# Reading a nanobody interface with a DUF1934 family protein

The target is a DUF1934 family protein from Fundicoccus ignavus, possibly a single domain of it.

Target sequence: MERREISLHVKQWVQHESSDERELFEVKTKGELVELSTFSRITYTDNNDVKIELKWRPQRNGEANILEIKQPAHSMFFDLSQNTLTPYHTPQGVWQLEIVTKQMSWQSLVDGHQLYLAYEIKHEQEMLGKYDFQLIYK

Starting nanobody: DVQLVESGGGLVQPGGSLRLSCAASESSLFFFHMAWYRQGPGEQRELVAVILNTGKPFYADSVKGRFTISRDNAKNMVYLLMSNLRPEDTAVYYCNRLDDGPWGQGTQVTVSS

Here is the predicted structure of the unmutated complex.
């Protein structure tokens, strides 16, 4: 088990429903990387004091195909091979929101590593949102 | 720390309108799904409206067509425009990130003739 402090830069883009423009949320902070034979995990706290945990499992050839992003209220799972479900409370009851993973990749950089994620959220075939997530850590 | 401050409540006659505001003091709200809740006298707090981080809104049946939730990410604000108010809308109104705590003081809305 390897455990170390990392520097990380997170960018998250949200596609606005009424325009082609994307809004950007950005965090530069310190976090912790844990590496085991069965999974890797990054934890950090964002600018809103929200504790974030990213967890993924090694795959053949070192590529992961499932990523979990955990927040206090919600966990999201990302899987290129199938859509996943996340419960959300609405005034109409608890909806099972479908997460459609479009892109998910890990890349070694000259000075660090990059995780990139592009996904959509749907409910009963209706598109609710489009998102991009980039994490660079070293 | 993120603090959310509700304002805009008051006393209004039935059929009247009010606009509630929710302000964050230190951090951007734009990434969060935001919600308005209300709690009437002796009642449990209930979810009234949700606005996704994309701007898409959802409403309780009791307020649909009368209330409008909106957000202004540039001003770090969430609003609840309440129209055609009824005595049963009397409550303390709270805003928060969806399914999160803790709660602020809220803003009192009283609908009385």
């Amino acid at each position: 088990m390897e455990r170390r402090e990392i520097s990380l830069h997170v960018k998250q883009w949200v596609q606005h429903e009424s325009s082609d423009e994307r809004e950007l949320f950005e965090v530069k902070t310190k976090g912790e990387l844990v590496e085991l034979s069965t999974f890797s995990r990054i934890t950090y706290t964002d600018n809103n004091d929200v504790k974030i945990e990213l967890k993924w499992r090694p795959q053949r050839n070192g590529e992961a195909n499932i990523l979990e992003i955990k927040q206090p209220a919600h966990s999201m799972f990302f899987d290129l091979s199938q859509n996943t479900l996340t419960p959300y409370h609405t005034p109409q009851g608890v909806w099972q929101l479908e997460i459609v993973t479009k892109q998910m990749s890990w890349q070694s950089l000259v000075d660090g590593h990059q995780l990139y994620l592009a996904y959509e959220i749907k409910h009963e075939q209706e598109m609710l949102g489009k998102y991009d997530f980039q994490l660079i850590y070293k | 720390d993120v603090q959310l401050v509700e304002s805009g409540g008051g006393l209004v006659q039935p059929g009247g309108s009010l606009r509630l505001s929710c302000a964050a003091s230190e951090s951007s709200l734009f990434f969060f799904h935001m919600a308005w809740y209300r709690q009437g006298p002796g009642e449990q707090r209930e979810l009234v409206a949700v606005i996704l981080n994309t701007g898409k809104p959802f409403y309780a049946d009791s307020v649909k067509g009368r209330f409008t939730i909106s957000r202004d990410n540039a001003k770090n604000m969430v609003y609840l425009l309440m129209s055609n108010l009824r005595p049963e809308d009397t409550a303390v109104y709270y805003c928060n990130r969806l399914d999160d705590g803790p709660w602020g003081q809220g803003t009192q809305v009283t609908v009385s003739s």

Every structure and binding outcome here is a computational prediction, and none comes from an experiment. Residues are numbered sequentially along each chain, without an antibody numbering scheme.

The starting design lies across target strands and neighboring loops. In CDR1, F30 and F31 share target F25, while F32 meets target N48 and V50. CDR2 spans target E17, W95, L128 and Y131. Framework L47 rests near target P91, and D99 in CDR3 hydrogen-bonds to target H89.

Each round makes replacements in the template, the best design so far. Only a variant that improves on it is carried forward.

## Round 1

Binder F32 in CDR1 touches target N48 and V50, and L52 in CDR2 touches target L128. What do F32->H and L52->F do together?

Prediction: The pair is computed to be favorable and becomes the template. H32 has no lasting contact, but F52 reaches target W95 as well as L128. The pose shifts, bringing framework Y37 and R45 against target P91. The larger ring at 52 may cover more hydrophobic surface, though neither replacement is isolated.

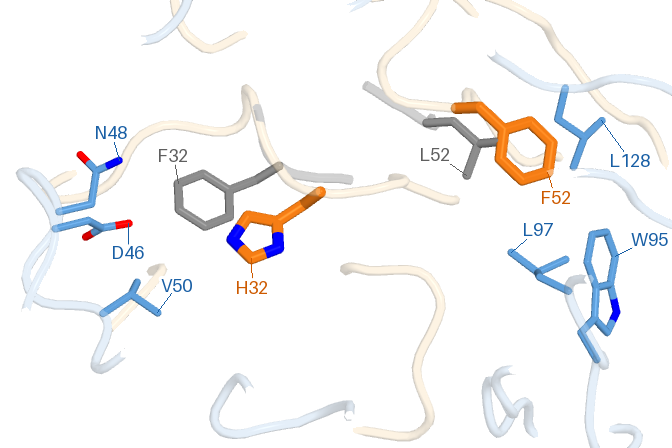
L52->F and F32->H near target N48, V50, W95 and L128, with old side chains gray, new ones orange and target residues blue. Only one of the repeated predictions is pictured each time, with dashes for its possible hydrogen bonds; the description keeps to bonds found in a majority of the models.

## Round 2

In CDR2, G55 grazes target E17, while L98 in CDR3 leans on target Y88. How do G55->I and L98->Y fare?

Prediction: The predicted effect is strongly negative, and no reliable pose emerges. Isoleucine may strain a turn that suits glycine, or the tyrosine hydroxyl may lack a partner.

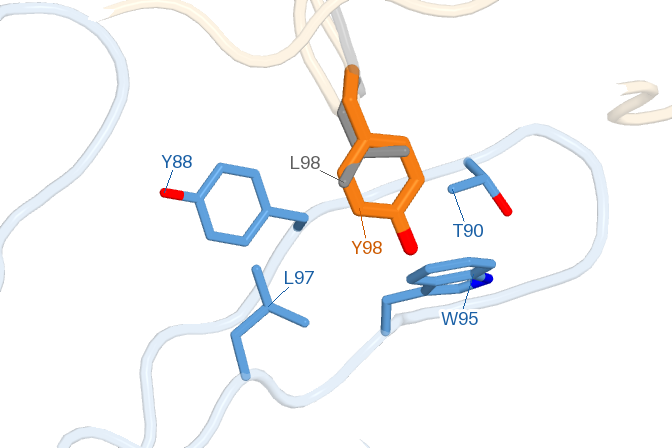
L98->Y with target Y88, T90, W95 and L97.

## Round 3

Binder F31 in CDR1 contacts target Q12 and F25, and N53 in CDR2 hydrogen-bonds to target Y131. What follows from F31->V and N53->Y?

Prediction: This combination is computed to be highly unfavorable, leaving the binder's placement uncertain. Valine offers less surface than phenylalanine, and tyrosine is probably too long to reproduce asparagine's bond.

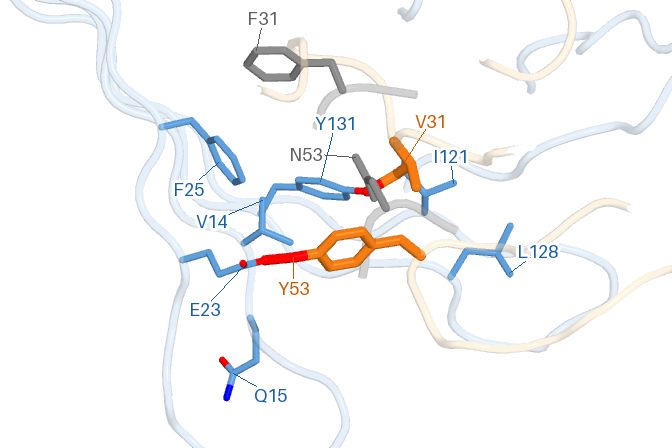
N53->Y and F31->V among target V14, F25, L128 and Y131.

## Round 4

Both H33 in CDR1 and L98 in CDR3 lie against target Y88. What happens with H33->N and L98->D?

Prediction: The computed effect is about neutral, so the template stays. Both new residues hydrogen-bond to target Y88, and a shifted pose puts binder L47 and V50 against target P91 in place of Y37 and R45. Tyrosine offers both a ring and a hydroxyl, so polar contacts may substitute for nonpolar ones here.

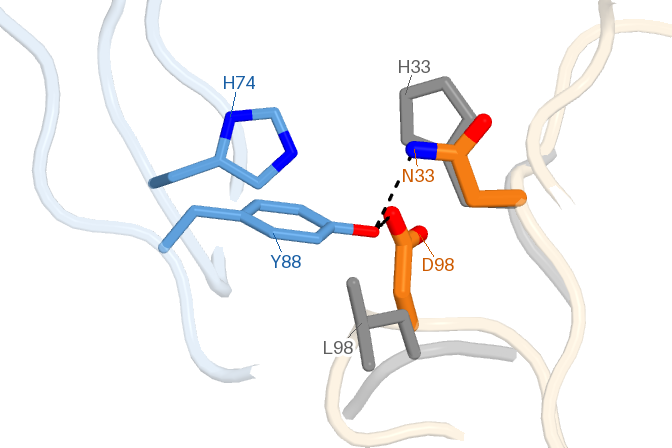
L98->D and H33->N beside target H74 and Y88.

## Round 5

CDR1 residue S27 only brushes target N48, whereas F52 in CDR2 meets target W95 and L128. Where do S27->T and F52->L lead?

Prediction: The predicted effect is sharply negative, with no dependable binding arrangement. Returning to leucine may remove contact the template relies on, but threonine's branch could also disturb CDR1.

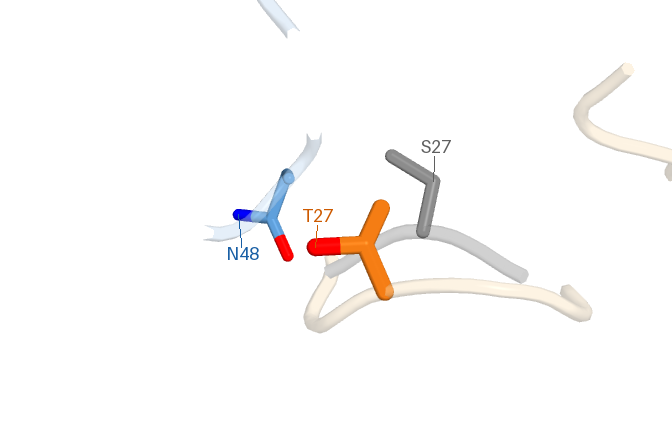
S27->T next to target N48.

## Round 6

Binder H32 in CDR1 has no stable partner, and L98 in CDR3 touches target Y88. What comes of H32->F and L98->F?

Prediction: The predicted effect is positive, making this the template. F32 recovers target N48 and V50, while F98 spans target Y88, T90 and W95. Binder S27 also regains target N48. Both rings plausibly add buried surface, and their separate contributions are unknown.

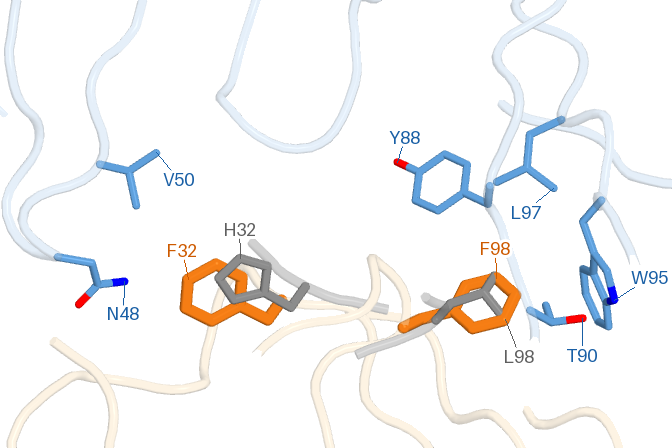
L98->F and H32->F with target N48, V50, Y88, T90 and W95.

## Round 7

Within CDR1, S27 contacts target N48 and F30 lies along target E23, L24 and F25. How does the design respond to S27->F and F30->K?

Prediction: The variant is computed to be very unfavorable and has no trustworthy pose. Lysine could in principle pair with target E23, so crowding by the ring at 27 is one possibility, but K30 cannot be cleared.

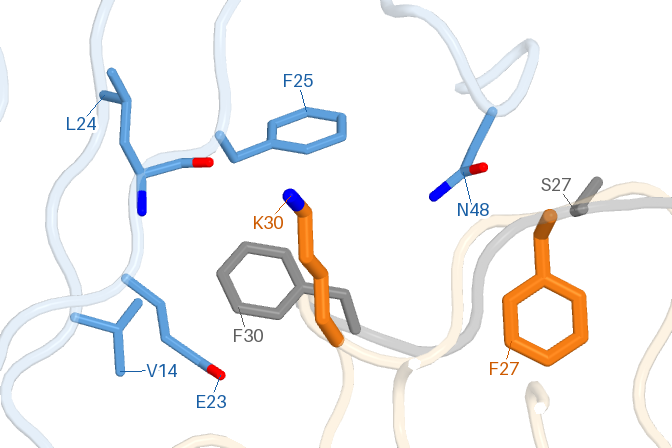
F30->K and S27->F near target E23, L24, F25 and N48.

## Round 8

Binder S27 sits against target N48. In CDR2, K56 touches target L128 and forms salt bridges with target E17 and E126. What do S27->Q and K56->E bring?

Prediction: A large negative effect is predicted, and the binder's position is unresolved. Glutamate at 56 would face acidic neighbors, making repulsion a likely cause. The longer side chain at 27 may contribute.

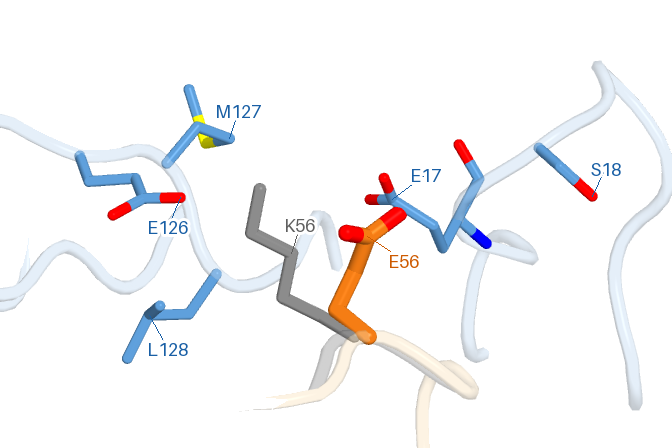
K56->E facing target E17, E126 and L128.

## Round 9

F32 in CDR1 meets target N48 and V50, while N53 in CDR2 touches target V14 and hydrogen-bonds to target Y131. What is the effect of F32->Y and N53->R?

Prediction: Together they are computed to be strongly unfavorable, without a credible pose. As in round 3, a bulky residue may fit poorly at 53, although the added hydroxyl at 32 could also be costly.

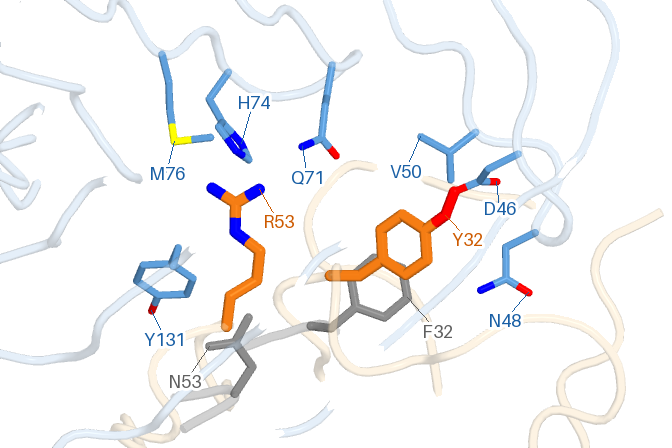
N53->R and F32->Y with target N48, V50 and Y131.

## Round 10

Binder K56 pairs with target E17 and E126, and F98 in CDR3 covers target Y88, T90 and W95. How do K56->Q and F98->G compare with the template?

Prediction: Their predicted effect is heavily negative. Q56 retains only target L128, and G98 scarcely reaches target Y88. The pose shifts, moving binder F30 from target E23 toward I69 and M76. Losing both charge pairing and aromatic contact probably explains the decline.

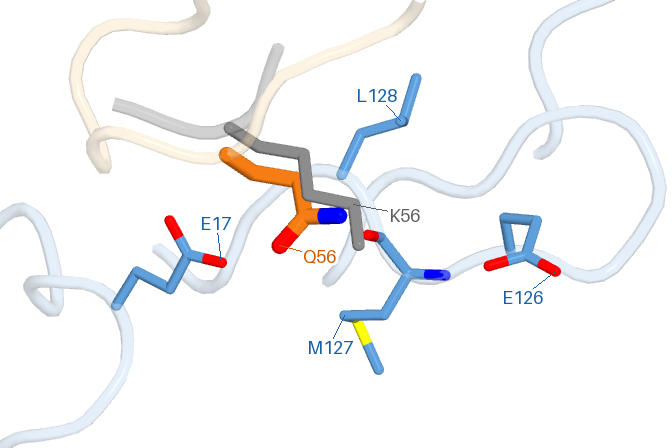
K56->Q beside target E17, E126 and L128.

## Round 11

K56 in CDR2 forms salt bridges with target E17 and E126, while D100 in CDR3 has no persistent contact. What results from K56->R and D100->N?

Prediction: The change is computed to be highly unfavorable. R56 keeps the salt bridges and adds a hydrogen bond to the backbone of target M127, and N100 skims target H89. Elsewhere, binder F31 loses target V14, F32 loses target N48, and L47 loses its backbone bond to target Q92. The local contacts do not explain so large a drop.

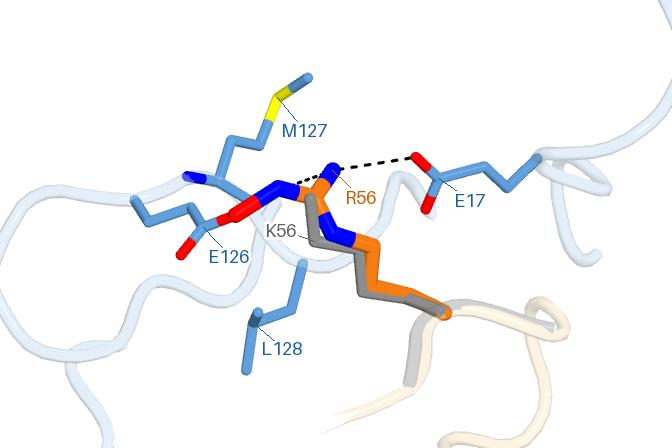
K56->R with target E17, E126, M127 and L128.

## Round 12

Binder F30 in CDR1 lies along target E23, L24 and F25, and F58 in CDR2 touches target W95. What do F30->R and F58->L produce?

Prediction: This pair is computed to be favorable and takes over as the template. R30 stays against target F25 and forms a salt bridge with target E23. L58 contacts target W95, H123 and L128, while binder F52 gains target L97. Arginine seems suited to an acid beside a ring, and leucine may nestle more closely than phenylalanine. Either or both could account for the gain.

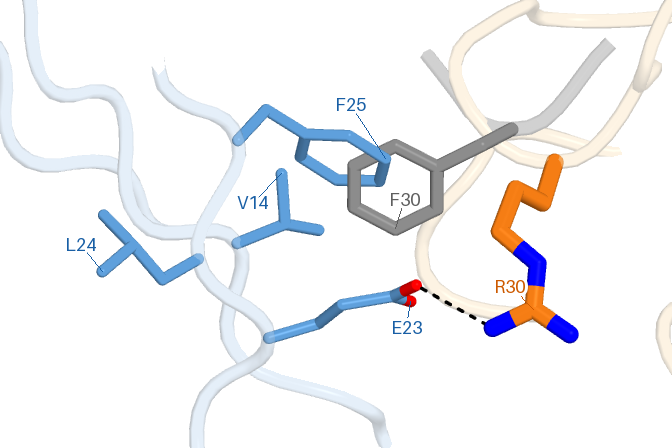
F30->R near target E23, L24 and F25.

## Round 13

L58 in CDR2 sits among target W95, H123 and L128, and F98 in CDR3 now touches target Y88 and W95. What happens with L58->W and F98->L?

Prediction: The predicted effect is negative. L98 keeps the same partners, but W58 contacts only target W95. Binder F52 loses target L97 and N53 loses target V14, suggesting that tryptophan's bulk displaces CDR2. The smaller residue at 98 may also matter.

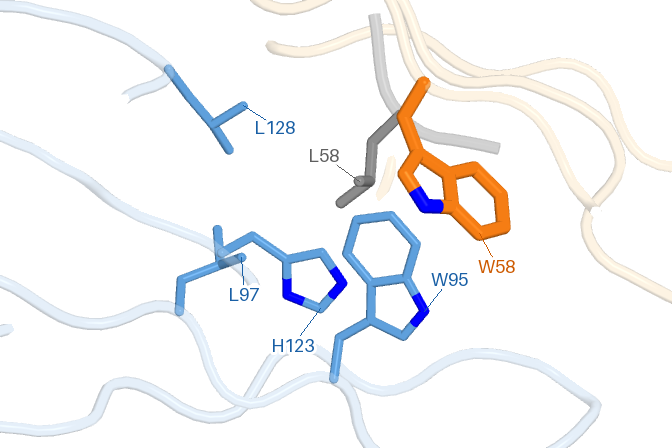
L58->W among target W95, L97, H123 and L128.

## Round 14

In CDR2, F52 rests on target L97 and L128, while Y59 lightly touches target W95. How do F52->W and Y59->V turn out?

Prediction: They are computed to be very unfavorable. W52 keeps the same partners and V59 has no steady one. The pose shifts, separating binder L47 from target Q92 and W95, and binder N53 from target V14. The larger ring may push the surfaces apart, or Y59 may have supported the loop.

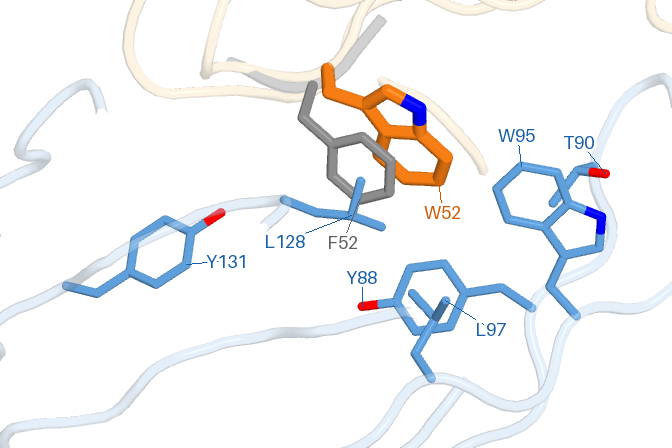
F52->W with target Y88, W95, L97 and L128.

## Round 15

CDR2 residue T54 hydrogen-bonds to the backbones of target E17 and L128 and touches target G129 and Y131. Nearby, binder Y59 grazes target W95. What follows from T54->K and Y59->G?

Prediction: The predicted effect is severely negative, and no convincing pose remains. Lysine lacks threonine's hydroxyl and may not fit this close approach, while glycine could loosen CDR2.

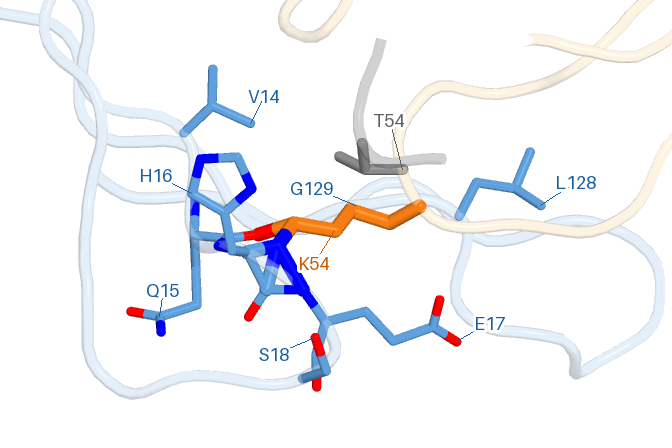
T54->K beside target E17, L128 and G129.

## Round 16

Binder P57 in CDR2 just reaches target L128, and F98 in CDR3 contacts target Y88 and W95. What do P57->E and F98->P do?

Prediction: The pair is computed to be strongly unfavorable. E57 finds no regular partner, P98 keeps only target Y88, and binder L47 loses its bond to target Q92. Removing one proline and adding another may reshape both loops, besides giving up the ring at 98.

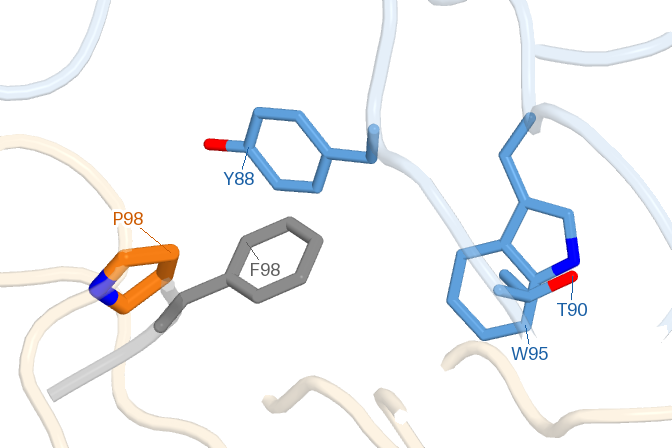
F98->P near target Y88, T90 and W95.

## What this target wants from a binder

The best design is the template from round 12, carrying F30->R, L52->F, F58->L and L98->F relative to the start. It is predicted to bind far better than the starting design, with moderate confidence in the modelled interface.

Final sequence: DVQLVESGGGLVQPGGSLRLSCAASESSLRFFHMAWYRQGPGEQRELVAVIFNTGKPLYADSVKGRFTISRDNAKNMVYLLMSNLRPEDTAVYYCNRFDDGPWGQGTQVTVSS

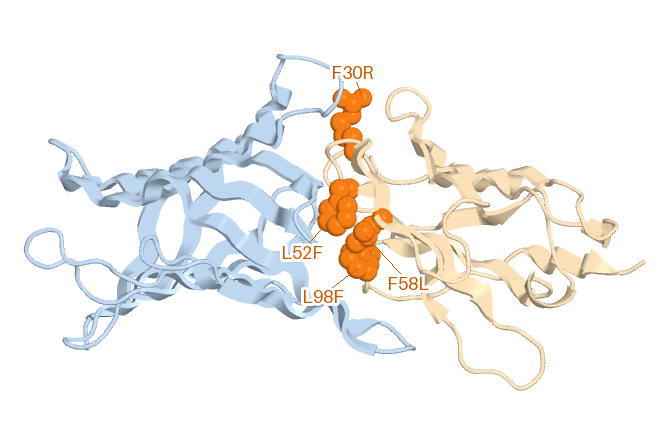
The final complex, with the target pale blue, the binder pale orange and side chains that differ from the start as orange spheres.

Because replacements come in pairs, preferences at single positions remain inferences. The predictions favor hydrophobic coverage of target Y88, W95, L97 and L128, using phenylalanine at binder positions 52 and 98 and leucine at 58. Framework Y37, L47 and V50 extend this surface across target T90, P91 and W95.

In CDR1, they favor arginine at 30 beside target E23 and F25, with phenylalanines at 31 and 32 against target F25 and V50, respectively. In CDR2, compact polar N53 and T54 supply hydrogen bonds to target Y131 and the target backbone. Lysine remains preferred at 56, against target E17 and L128, although its earlier salt bridges are absent from the final model.

The predictions argue against bulk at binder positions 27, 53 and 54, tryptophan at 52 or 58, an acid at 56, and glycine or proline at 98.